Nanobody variants against a Piscirickettsiaceae oxidoreductase

An isoleucine with its backbone open to hydrogen bonding lies on a strand of the target, an SDR family NAD(P)-dependent oxidoreductase from Piscirickettsiaceae, flanked by helices bearing acidic residues. All structures and binding changes described here come from computation, not experiment.

Target sequence: MTKPVPSSIRFQNNQLKGRVYLVTGASGGLGGATALALAKLGASVILSGRNEKKLDSLYDTIEAENCPQAAIIPFDLALTDAQIYEQLAHSIYNEFKRLDGIVHAACHLGVIGPLASQEASEWLKTQQVNVNACLLINKACAPLLLQSDAASITTISDSSARQNKAYWGAYGVSKSALETFSAILADEYENSPINCNVFIPGPCVLPVRKKTHPGEEVDGLSTTEALTDAILQVIHSEQSGQRYSL

Starting nanobody: EVQLVESGGGVVQPGGSLRLSCAASGFTFDDYAMYWYRQAAGIERELIASISSSGSTHYVDSVKGRFTISRDNSENTMYLQMNSLRAEDTGLYYCARPKPGYILPNINFPPRELYWGQGTLVTVSS

Numbering is sequential along each chain. The nanobody's CDR3 meets that isoleucine, target I72, while CDR2 lies by target Q87 and N94. Each design mutates the template, the best nanobody so far.

S56H in CDR2 with G101F in CDR3 is predicted to be strongly deleterious. In the template, S56 hydrogen bonds to target N94 and G101 pairs its backbone with target I72. The mutant cannot be placed reliably, and the two effects are not separable.

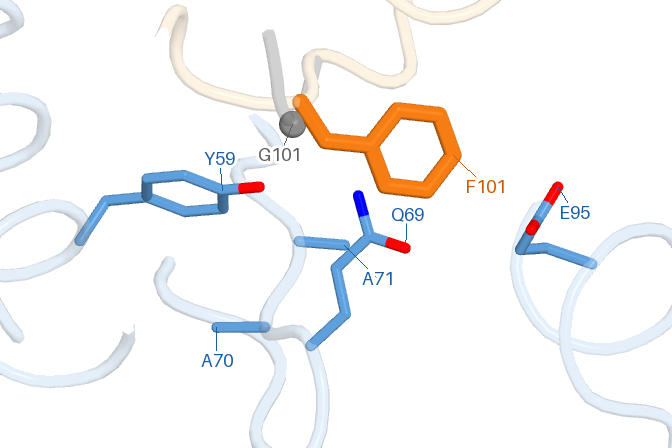
G101F beside target Y59, A70 and A71, with the old side chain gray, the new one orange and target residues blue. In every panel, a dashed line is a polar contact in that particular model; a bond that most other predictions lack is treated as absent in the text.

G101I alone gives a far poorer predicted binder, with no dependable binding geometry. A side chain here probably obstructs the close backbone approach to target I72.

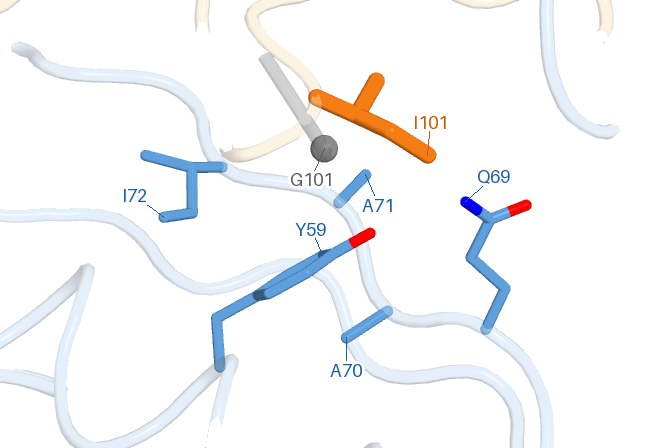
G101I near target Y59, A71 and I72.

Combining G101E, Y102Q, P110Y and P111G in CDR3 is predicted to be very harmful, leaving the complex ill defined. Both prolines only graze target E52, whereas Y102 hydrogen bonds to target E52 and D56 and rests on I72 and P74. Losing the tyrosine or the glycine could plausibly suffice.

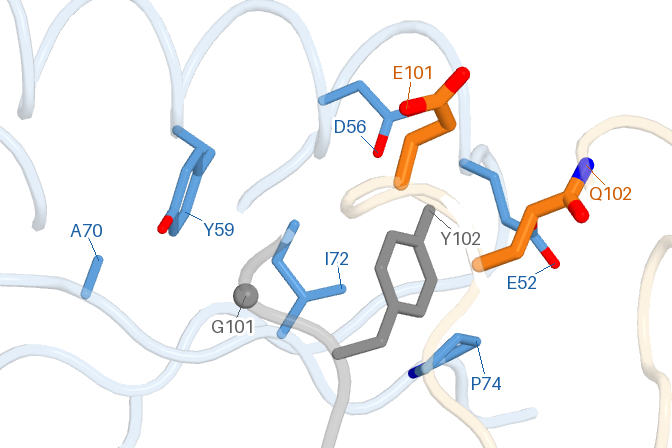
Y102Q and G101E overlaid on the template pose, with target E52, D56 and I72.

The CDR3 pair N106T and P111A is predicted to destabilize the complex. Both original residues make marginal contacts, and T106 gains a hydrogen bond to target Q87. That gain seems outweighed elsewhere: binder S56 and Y102 lose their bonds to target N94 and E52, and binder P100 leaves target Y59.

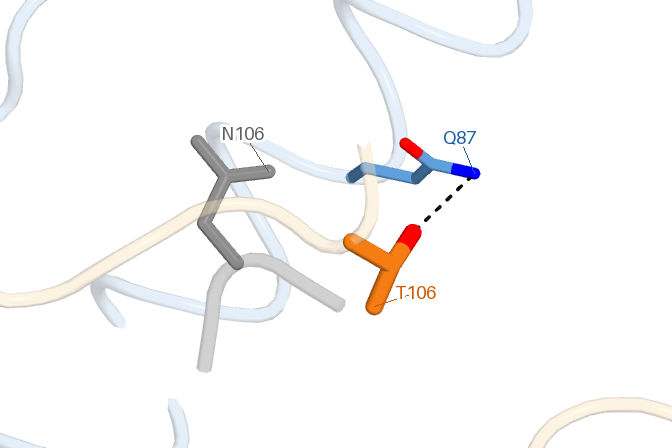
N106T and target Q87, with the template overlaid on the new pose.

N108Y with R112K, also in CDR3, is predicted to be beneficial, and this design becomes the template. Y108 extends packing from target I84 to Q87, while K112 keeps the contacts with target E52. Binder S52 and S54 gain hydrogen bonds to target E95, although binder I103 loses its backbone bond to target I72. The larger ring may help, but its effect is not isolated.

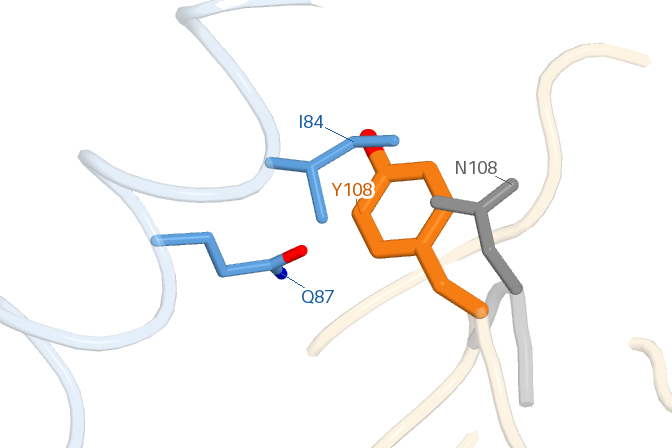
N108Y with target I84 and Q87.

Together, H58N, Y102D, N106L and P111R are predicted to be highly deleterious, and no credible arrangement emerges. Template H58 and N106 hydrogen bond to target Q87 and the P74 backbone, respectively. Besides disturbing these, the design swaps a tyrosine bonded to target D56 for an acid likely to repel it.

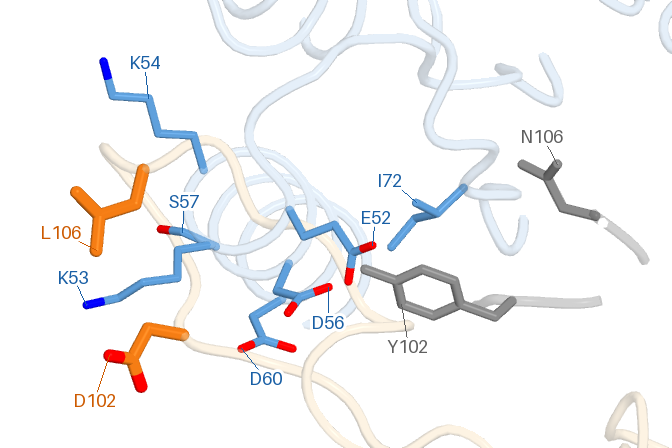
Y102D and N106L overlaid on the template pose, with target E52, D56 and I72.

S54G, K99R, P105V and F109G yield a better predicted binder, and all four are carried forward. R99 forms salt bridges with target D56 and D60, where lysine reaches only D56. G54 holds target E95 through its backbone, and V105, like proline, only brushes target S91. G109 gives up packing against target P74, F75, D76 and L79, a loss the extra salt bridge may offset.

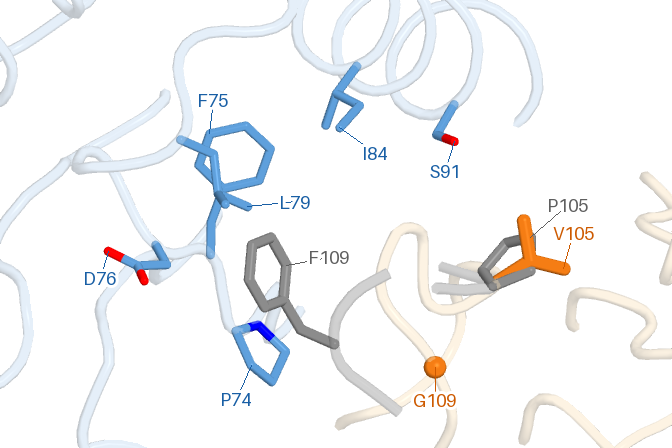
F109G and P105V with target P74, F75, L79 and S91.

A design with R99Y, Y102R, I107V and Y108F is predicted to destabilize the complex severely. Its placement is uncertain, so new contacts cannot be assigned. The mutations at 107 and 108 are conservative, making the likelier causes the loss of salt bridges to target D56 and D60 and of the ring against target I72 and P74.

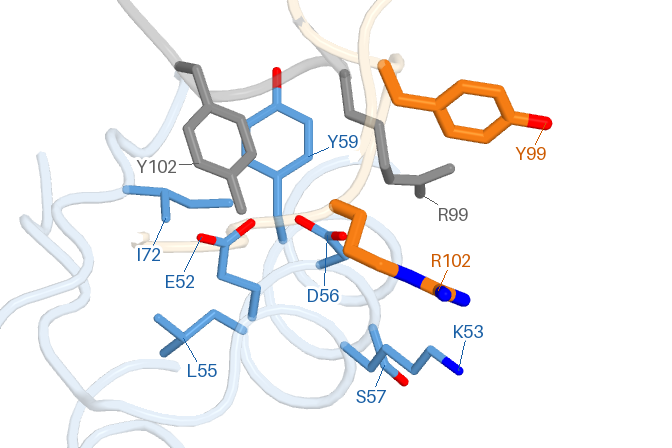
Y102R and R99Y overlaid on the template pose, with target E52, D56 and Y59.

G101M with I107Y is predicted to be very harmful, with no reliable bound structure. Template I107 lies against target Q87, and enlarging it may matter, but the result again fits a lack of room where binder G101 meets target I72.

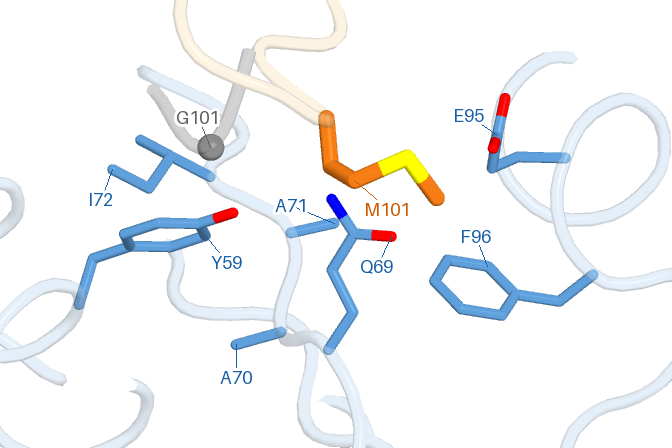
G101M among target Y59, A71, I72 and F96.

In CDR2, S52V and G54N make a much poorer predicted binder. Both positions lose hydrogen bonds to target E95: valine has no hydroxyl to offer, and N54 engages target N94 instead. Binder L104 also leaves target E95, suggesting that this glutamate is left short of partners.

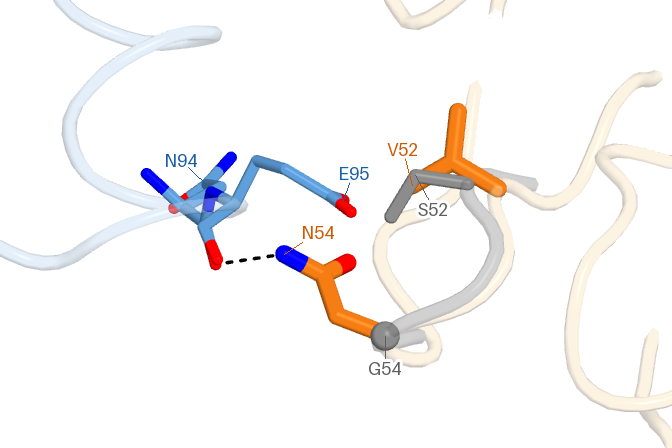
G54N and S52V with target N94 and E95.

The reversions G54S and G109F are predicted to be helpful and enter the template. S54 bonds to target E95 in place of the glycine backbone, and F109 covers target P74, F75, D76, L79 and I84, where glycine has no lasting contact. Burying this largely hydrophobic patch is a plausible explanation, although the serine may contribute.

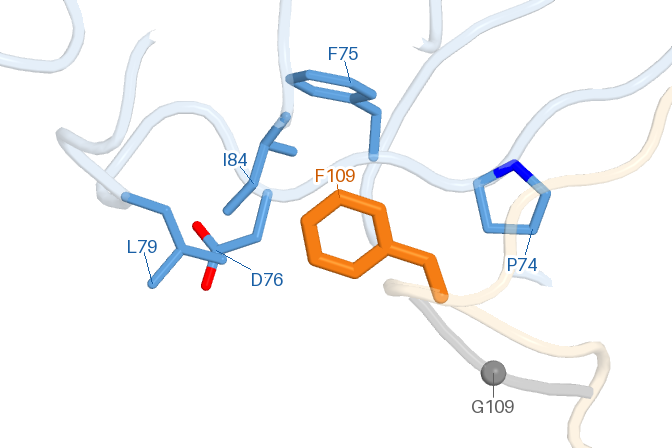
G109F with target P74, F75, D76, L79 and I84.

P100L in CDR3 is predicted to be strongly deleterious. Proline sits against target Y59, while the leucine design finds no convincing orientation. Altered loop shape or a poor fit of the branched side chain is possible, but the contacts do not settle the cause.

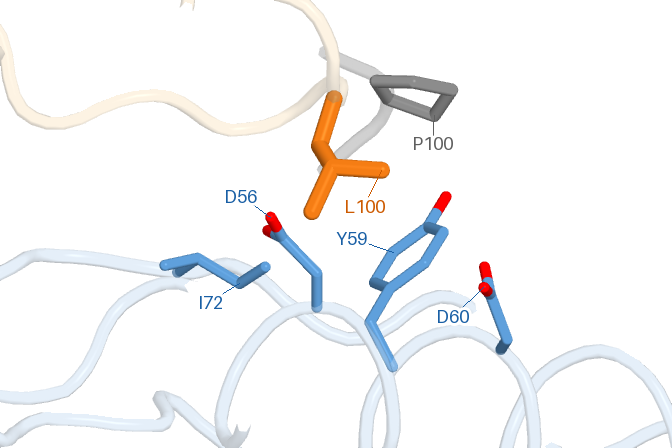
P100L overlaid on the template pose, near target Y59 and I72.

S53D in CDR2 with P110G is predicted to destabilize the complex greatly, leaving its geometry unresolved. S53 hydrogen bonds to target E95, which aspartate would probably repel. P110 makes little contact, although glycine there could loosen CDR3.

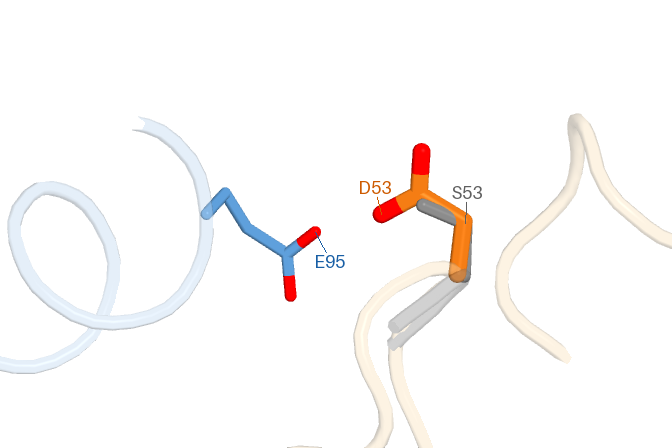
S53D overlaid on the template pose, beside target E95.

S53T, P100K, L104I and K112R are together predicted to be neutral, and the template is retained. T53 keeps the bond to target E95, and I104 adds target A71 and F96 to its packing. K100 still lies against target Y59, so proline is apparently not essential there. K100 and R112 add salt bridges to target E63 and E52, respectively; the contacts do not explain why no gain follows.

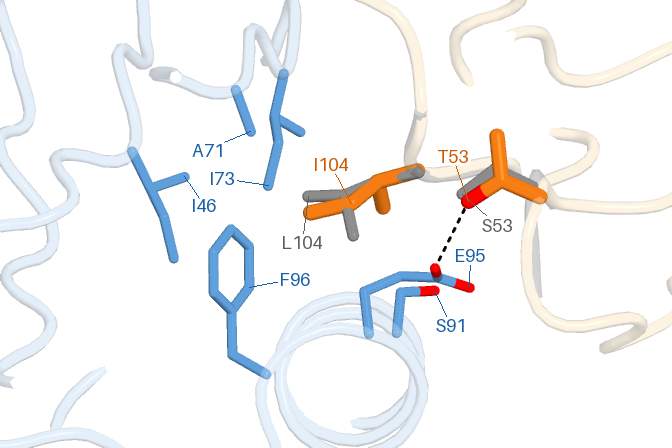
L104I and S53T with target A71, I73, E95 and F96.

With R99I and Y102W, the nanobody is a far poorer predicted binder. I99 still touches target D56, and W102 still covers target I72 and P74. However, the salt bridges to target D56 and D60 and the hydrogen bonds to E52 and D56 disappear, suggesting that packing alone does not satisfy this acidic helix.

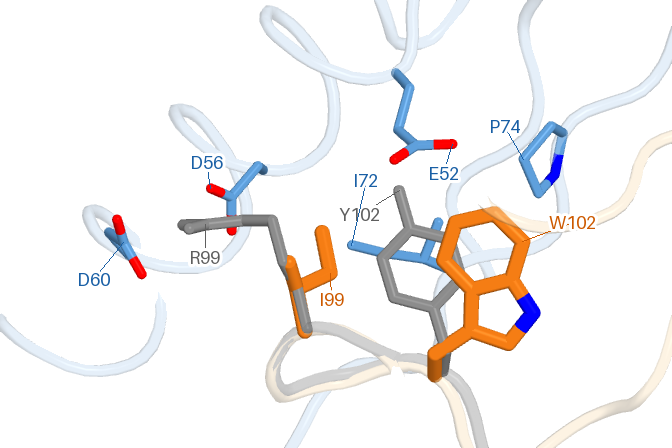
Y102W and R99I with target E52, D56, D60 and P74.

Y108E with P111H is predicted to be highly harmful. Glutamate abandons the tyrosine's packing against target I84 and Q87, probably because a charge suits that surface poorly. H111 gains contact with target P74, but binder Y102 loses its bond to target E52, so either mutation may be responsible.

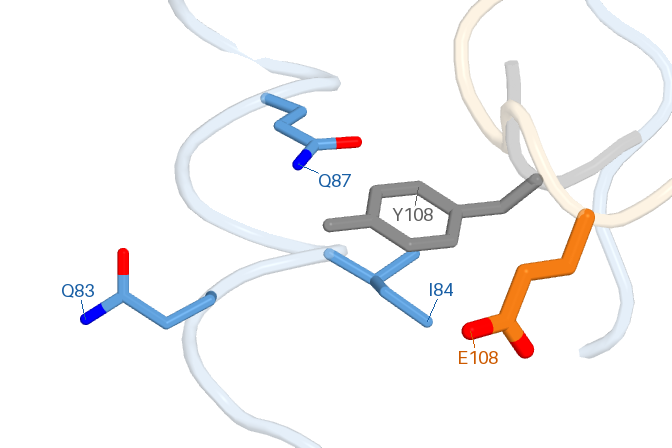
Y108E with target Q83, I84 and Q87.

N106G is predicted to stabilize the complex and is kept. Asparagine leans on target I73, whereas glycine merely skims target Q87 and S91. Binder I103 now packs against target I73 and regains its backbone bond to I72, despite losses elsewhere, including the bond from binder S54 to target E95. Removing the side chain may let CDR3 settle against the strand.

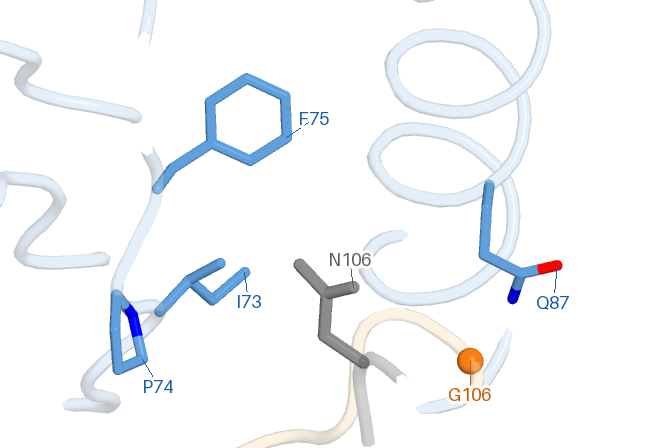
N106G with target I73, P74, F75 and Q87.

This last design is the best overall and a far better predicted binder than the start, with a confidently modelled interface. It carries K99R, P105V, N106G, N108Y and R112K.

Final nanobody: EVQLVESGGGVVQPGGSLRLSCAASGFTFDDYAMYWYRQAAGIERELIASISSSGSTHYVDSVKGRFTISRDNSENTMYLQMNSLRAEDTGLYYCARPRPGYILVGIYFPPKELYWGQGTLVTVSS

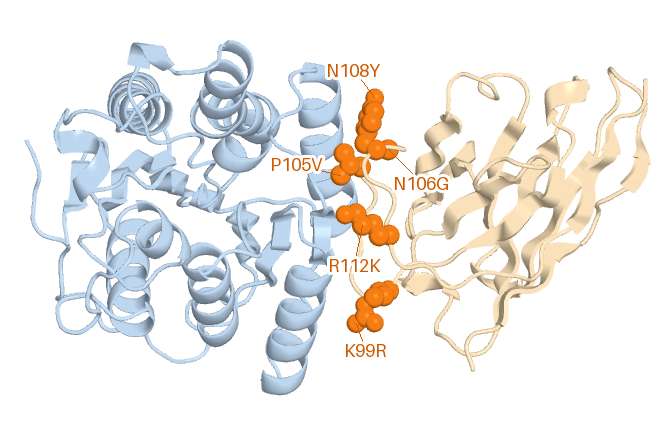
The final complex, with the target pale blue, the nanobody pale orange and side chains differing from the start as orange spheres.

The predictions favor a CDR3 that pairs its backbone with target I72 through G101 and I103, helped by glycine at binder position 106. Target E52, D56 and D60 are best met by a positive residue at binder position 99 and tyrosine at 102, which offers both a ring and a hydroxyl. Aromatic residues at binder positions 108 and 109 suit the patch around target F75, L79 and I84, while small hydrogen bond donors in CDR2 suit target N94 and E95. The predictions disfavor a side chain at binder position 101 and leucine at 100. On the less direct evidence of combined mutations, they also disfavor replacing Y102, removing the charge at 99, and placing acids at 53 or 108.